The surface this binder covers is a greasy strip on a helical repeat protein, bordered by polar and charged side chains. The target is a Sel1 repeat family protein from an Acidobacteriota bacterium, and the binder is an 86-residue minibinder that lays two of its helices on it. Every structure and every effect described here comes from a structural model: likely, but not verified by experiment.

Target sequence: MSSAGSQPTQLPDPEPGRTKKTLATPQQLWSSVQAGNTKAAVALADLYMRGDGVPVNCDQARVLLVVASKENNAEAIQRLQDLDQTGCPAP

Starting binder sequence: VDRERFRIIIEQFIRIFRFALRALERIRRRERRRGRRRLFRNLRAFVALLLRAARPLPPPVREAVLEIIEEEERRFRRRRRRRRRD

The predicted pose of the binder on its target:
Amino acid sequence: MSSAGSQPTQLPDPEPGRTKKTLATPQQLWSSVQAGNTKAAVALADLYMRGDGVPVNCDQARVLLVVASKENNAEAIQRLQDLDQTGCPAP
Amino acid sequence: VDRERFRIIIEQFIRIFRFALRALERIRRRERRRGRRRLFRNLRAFVALLLRAARPLPPPVREAVLEIIEEEERRFRRRRRRRRRD
């Protein structure tokens, strides 16, 4: 099949809308962040702090959280407080 | 050195910067005159955080990221300076 690159038969699963599973990939989260979704920005920051699918980068996580907090996202405000108190949770 | 890894890292910084700039524009519109006063503080804070995030990068990647961030910051600041001087 020479069309292997033109027709991936598996679309990204819309799991977040149907199931209780909330593990989104960095690529999925980036799409939502680019649309201005502050909840996605918090989720992406969590991935950067834990190194889950991306290299650990708590400074990038902090940027995402600060932006979301300026948009009045309560989870981002809490995450910034946690980061200030506990520091970067990843090794 | 792997060019694909460099591109991915640079794209991540550009995407974060764009997200921050869009948020600054939304805050500016929402707060009108007060948003203007705080705009420089917010921009400066975001740039400082991004520069810190770039510090551990390999030198050629770090330089590319720094140049992109500084160019966008200069464009934004020049726009404000020009209005005040002219």

On the target, W30, V33, V63, L64, V66 and V67 supply most of the greasy surface, while Q34, Y48, D59, Q60, R62, K70 and E71 add polar or charged groups. The binder's helix 1 runs from Q12 past F13, R15, I16, F19 and A23 to R26, I27 and R30. Its helix 2 adds N42, F46, L49, L50 and A53. This starting binder is the first working design.

## Trial 1: R15→W with A20→G

Together these helix 1 mutations have a negative predicted effect, so the working design stays as it was. The binder's R15 lies against the target's W30 and Q34, and A20 only grazes V67. The model gives no reliable placement for W15 or G20, so new contacts cannot be read. Tryptophan's bulk may be hard to fit here, but the pair cannot be separated.

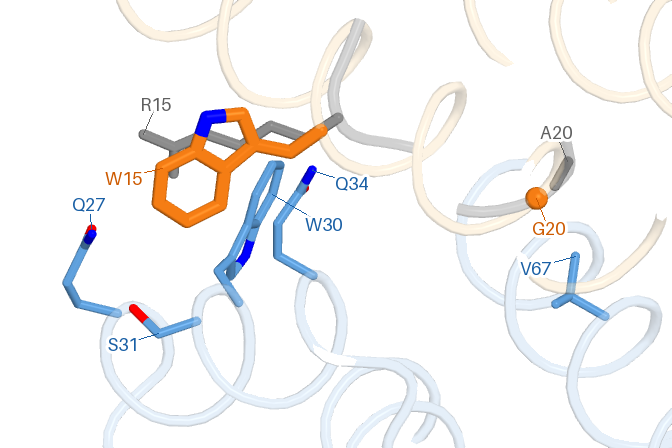
Close-up of R15→W and A20→G, with the old side chains in gray, the new ones in orange and the target's Q27, W30, S31, Q34 and V67 in blue. The close-ups each come from a single predicted structure, whose polar contacts are dashed; only those that persist from model to model count as bonds in the text.

## Trial 2: L49→F

Predicted affinity is much lower with this mutation, and it is not kept. In helix 2, the binder's L49 rests on the target's R62 and V63. With phenylalanine there, the model no longer settles on a dependable pose. A likely reason is size: the flat, wider ring may not fit where leucine does.

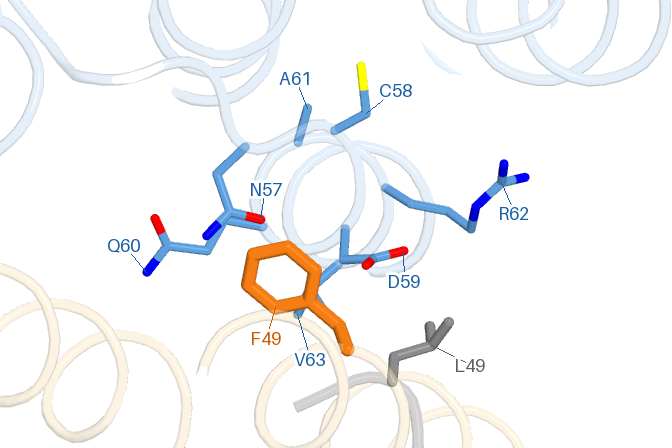
Close-up of L49→F, the variant laid onto the earlier design's pose, with the target's N57, C58, D59, Q60, A61, R62 and V63.

## Trial 3: I27→N

The predicted effect is strongly negative, and the working design is unchanged. I27, toward the end of helix 1, packs its greasy side chain on the target's K70. Asparagine is polar and offers less to that contact, but the loss of one neighbor hardly accounts for so large a drop. The model's pose for N27 is too uncertain to say more.

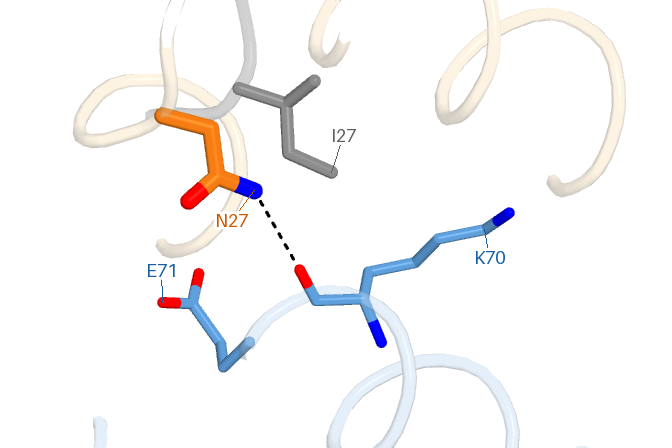
Close-up of I27→N beside the target's K70 and E71.

## Trial 4: A23→Y

Predicted affinity is far higher, and Y23 is carried forward into the working design. On helix 1, the small A23 touches only the target's E71; Y23 reaches V67, K70 and E71. The gain has a price: I27 loses its packing on K70, R30 its salt bridge with E71, and N42 its hydrogen bond to K70. The broad aromatic side chain probably more than repays this by covering V67 and the greasy part of K70.

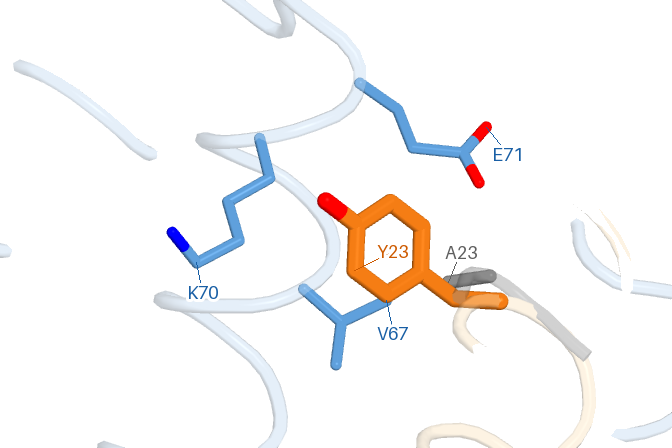
Close-up of A23→Y with the target's V67, K70 and E71.

## Trial 5: F19→L with F46→L

With both phenylalanines shortened, predicted affinity is much lower, and neither mutation is kept. F19, in the middle of helix 1, packs on the target's V33, G36, A41, L64 and V67. F46, on helix 2, covers V63, V66 and V67. Both leucines are greasy but smaller, so the strip is probably less well filled. No trustworthy pose emerges, and this trial cannot divide the loss between the two positions.

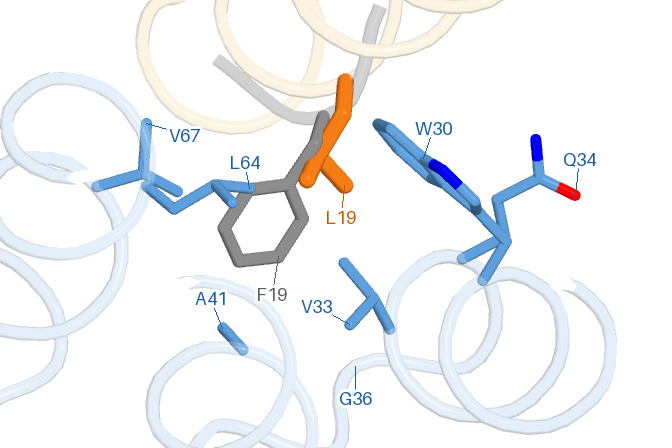
Close-up of F19→L with the target's W30, V33, Q34, G36, A41, L64 and V67.

## Trial 6: F19→H with L49→F

The predicted effect of this pair is strongly negative, and the working design stands. Histidine puts a more polar ring where F19 meets V33, G36, A41, L64 and V67 on the target, a poor match for a largely greasy patch. F49 again replaces the leucine on R62 and V63, a mutation that was already strongly unfavorable alone. The share owed to H19 is therefore unknown, and the modelled pose is unreliable.

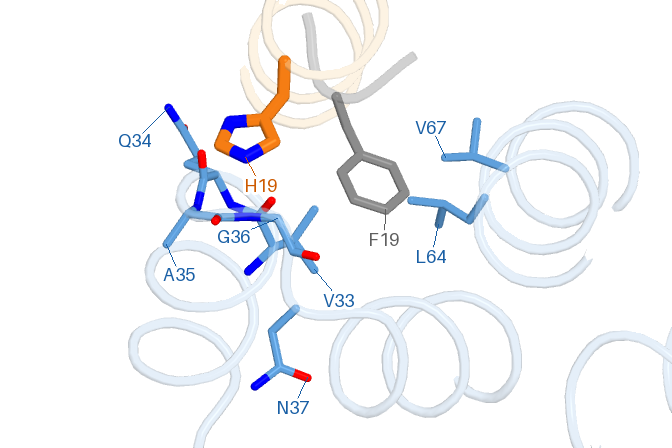
Close-up of F19→H, the variant laid onto the earlier design's pose, with the target's V33, Q34, A35, G36, N37, L64 and V67.

## Trial 7: R15→D

Predicted affinity is lower, and R15 remains. The long R15 side chain packs on both W30 and Q34 of the target. D15 still touches W30 and gains a hydrogen bond to Q34, but loses its packing there. The new bond evidently does not compensate in the model, perhaps because a short, charged side chain is a weak partner for tryptophan.

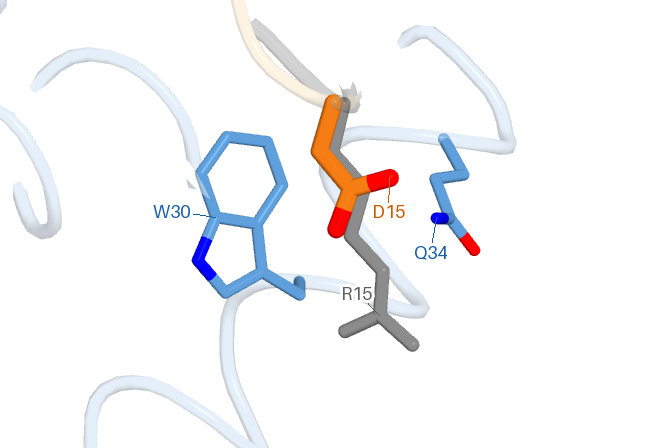
Close-up of R15→D with the target's W30 and Q34.

## Trial 8: R15→L with L57→F

The predicted effect is positive, and both mutations enter the working design. L15 keeps the packing on the target's W30 and Q34 with a greasy side chain in place of a charged one. In a binder loop, L57 has no steady contact, whereas F57 packs on P55. The binder's R22 also gains packing on G36. Greasy contacts with W30 and P55 plausibly help, but nothing here shows which mutation matters more.

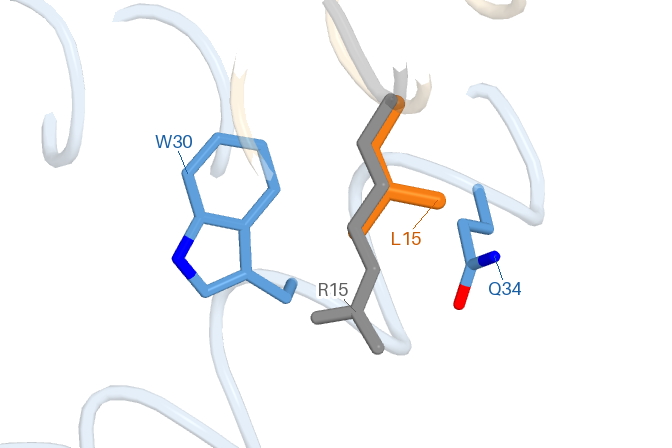
Close-up of R15→L with the target's W30 and Q34.

## Trial 9: A53→G with R80→L

This pair makes predicted affinity much lower, and it is dropped. A53, on helix 2, packs on the target's D59, and its backbone hydrogen-bonds to N57. R80 sits in a loop without steady contact with the target. Glycine removes the small methyl group and makes a helix more flexible, which may disturb this corner. The pose is not dependable, and the pair alone does not assign the blame.

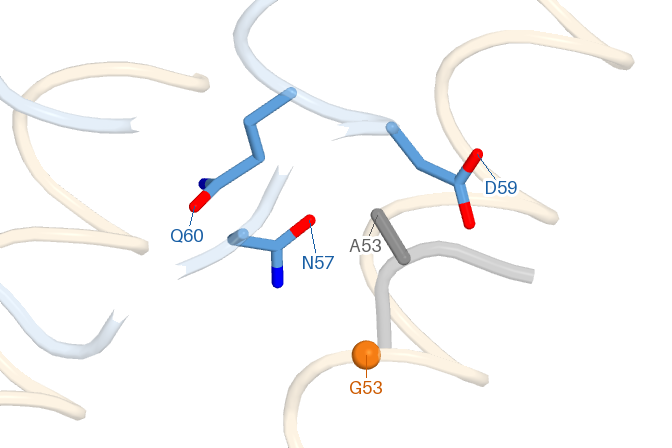
Close-up of A53→G, the variant laid onto the earlier design's pose, with the target's N57, D59 and Q60.

## Trial 10: L49→I

Predicted affinity is about the same, so the mutation is not adopted. I49 keeps L49's packing on the target's R62 and V63 and adds D59. Isoleucine matches leucine in size and greasiness, which probably explains the near-even result; the extra contact brings no visible benefit.

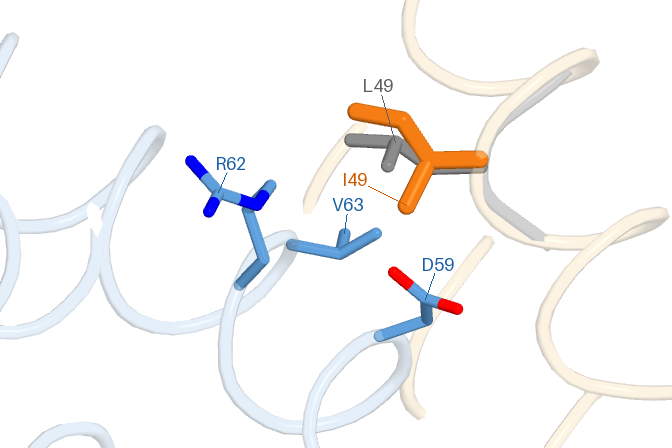
Close-up of L49→I with the target's D59, R62 and V63.

## Trial 11: L15→N with A20→F

Predicted affinity is lower for the pair, and L15 and A20 stay. N15 keeps Q34 but loses the target's W30, while F20 packs on V67, which A20 only brushes. Elsewhere I16 gains V67, F19 gains E71 and L49 gains D59, but Q12 loses its hydrogen bond to Y48, and I16 loses Y48 and Q60. Polar asparagine is a likely poor partner for W30, though F20's own effect remains unknown.

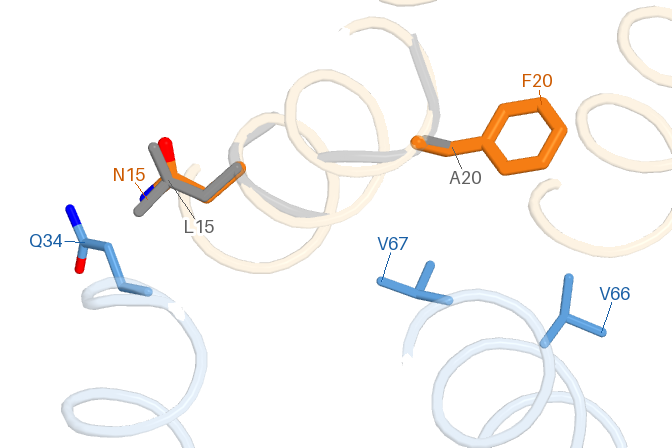
Close-up of L15→N and A20→F, the old binder laid onto the new pose, with the target's Q34, V66 and V67.

## Trial 12: F13→Y with L49→H

The predicted effect is strongly negative, and the working design is kept. F13, on helix 1, packs on the target's Q60; tyrosine retains the ring but adds a hydroxyl. H49 replaces a greasy side chain on R62 and V63 with a more polar one, which may suit V63 poorly. Without a reliable pose or a single-mutation comparison, neither change can be held responsible.

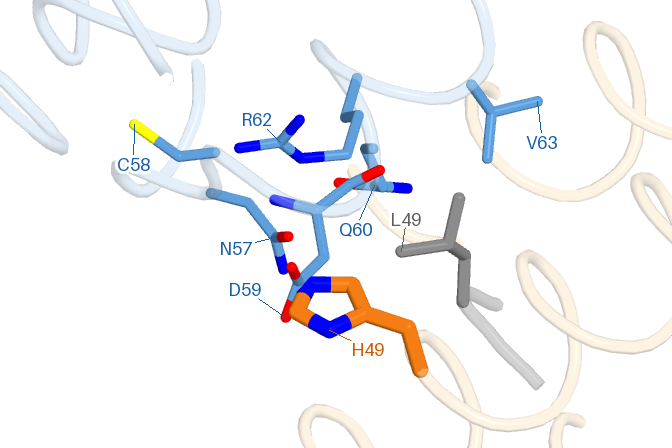
Close-up of L49→H, the variant laid onto the earlier design's pose, with the target's N57, C58, D59, Q60, R62 and V63.

## Trial 13: F19→L

Alone, this mutation gives lower predicted affinity, and F19 is retained. L19 still packs on the target's V33 and V67 but gives up G36, A41 and L64. Nearby, L15 loses Q34, and the R22 side chain moves its hydrogen bond and packing from A35 to Q34. The smaller side chain probably leaves part of the greasy surface uncovered.

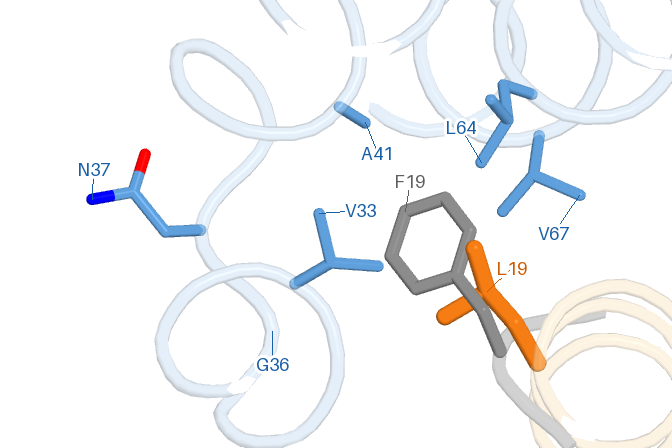
Close-up of F19→L with the target's V33, G36, N37, A41, L64 and V67.

## Trial 14: F46→L

Predicted affinity is again lower, and F46 stays. Where F46 packs on the target's V63, V66 and V67, L46 only skims V63 and V66. R22 also loses its packing on G36. As at position 19, leucine has the right greasiness but probably too little reach.

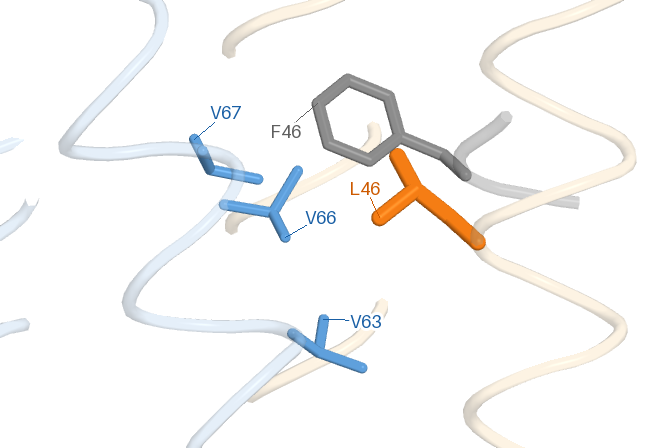
Close-up of F46→L with the target's V63, V66 and V67.

## Trial 15: A53→G

By itself, this mutation has a strongly negative predicted effect, and A53 remains. Glycine is thus enough for a large loss without any change at R80. The old contacts are packing on the target's D59 and a backbone hydrogen bond to N57; the new ones cannot be read with confidence. Added helix flexibility is a possible cause, not one the contacts demonstrate.

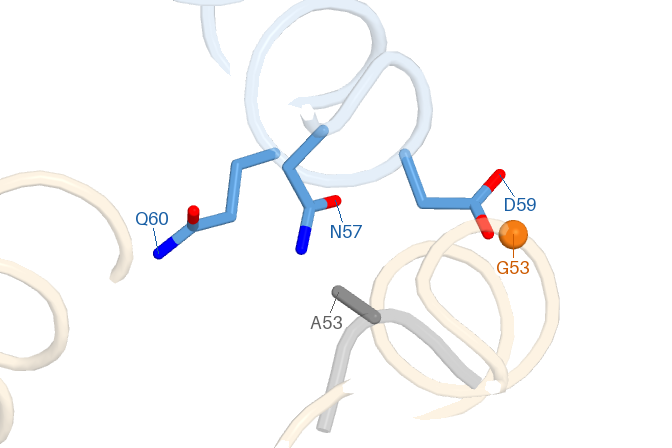
Close-up of A53→G, the variant laid onto the earlier design's pose, with the target's N57, D59 and Q60.

## Trial 16: F19→L with E63→R

Predicted affinity is lower for this pair, and the working design is unchanged. L19 once more keeps V33 and V67 but loses G36, A41 and L64 on the target. Position 63, in helix 3, has no steady target contact with either glutamate or arginine. Q12 also loses W30, L15 loses Q34, and R22 hydrogen-bonds to the backbone of Q34 instead of A35. The smaller L19 is the likelier cause, and R63 offers no visible compensation.

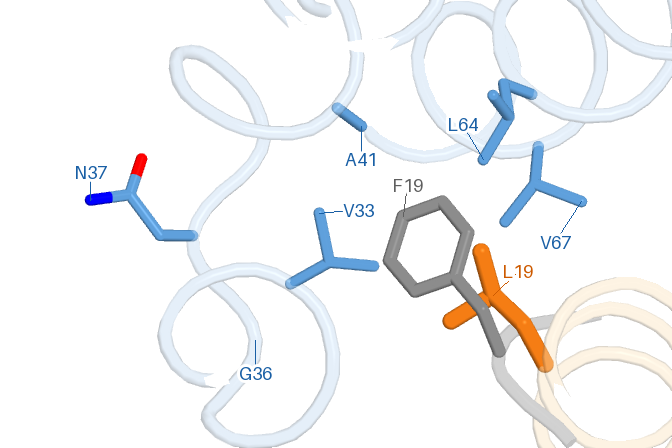
Close-up of F19→L with the target's V33, G36, N37, A41, L64 and V67.

## The final design

The best design is the one from trial 8, carrying A23→Y, R15→L and L57→F. Its predicted affinity is far higher than the starting binder's, and its modelled interface is confident.

Final binder sequence: VDRERFRIIIEQFILIFRFALRYLERIRRRERRRGRRRLFRNLRAFVALLLRAARPFPPPVREAVLEIIEEEERRFRRRRRRRRRD

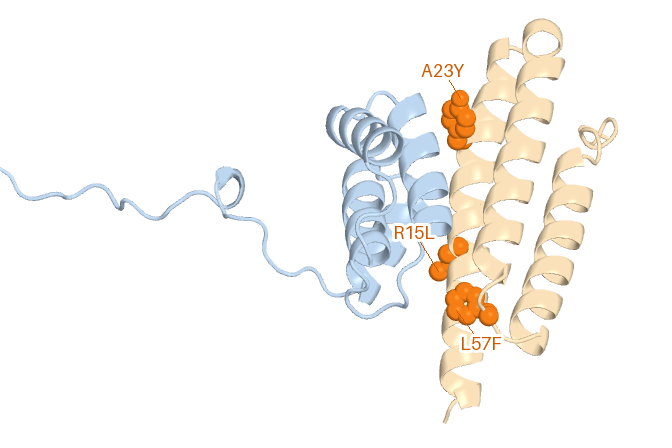
The whole final complex, with the target in pale blue, the binder in pale orange and the side chains that differ from the start as orange spheres.

## What this target wants from a binder

The predictions favor large aromatic side chains along the target's greasy strip. Phenylalanine is preferred to leucine at binder positions 19 and 46, each tested alone, where it covers V33, L64 and V67 or V63, V66 and V67. Tyrosine at 23 is the clearest gain, spanning V67, K70 and E71.

Bigger is not always better. Position 49, over R62 and V63, favors leucine or isoleucine; phenylalanine is strongly disfavored, and histidine fared badly only alongside another mutation. Position 53, near N57 and D59, favors alanine over glycine.

Against W30 and Q34, position 15 seems to want a medium-sized greasy side chain. Leucine did well there, but only together with F57, whose packing on P55 is promising yet untested alone. Aspartate is disfavored at 15; asparagine and tryptophan also fared poorly, though each came with a change at A20. Asparagine at 27 is best avoided, even though the contacts do not fully explain why.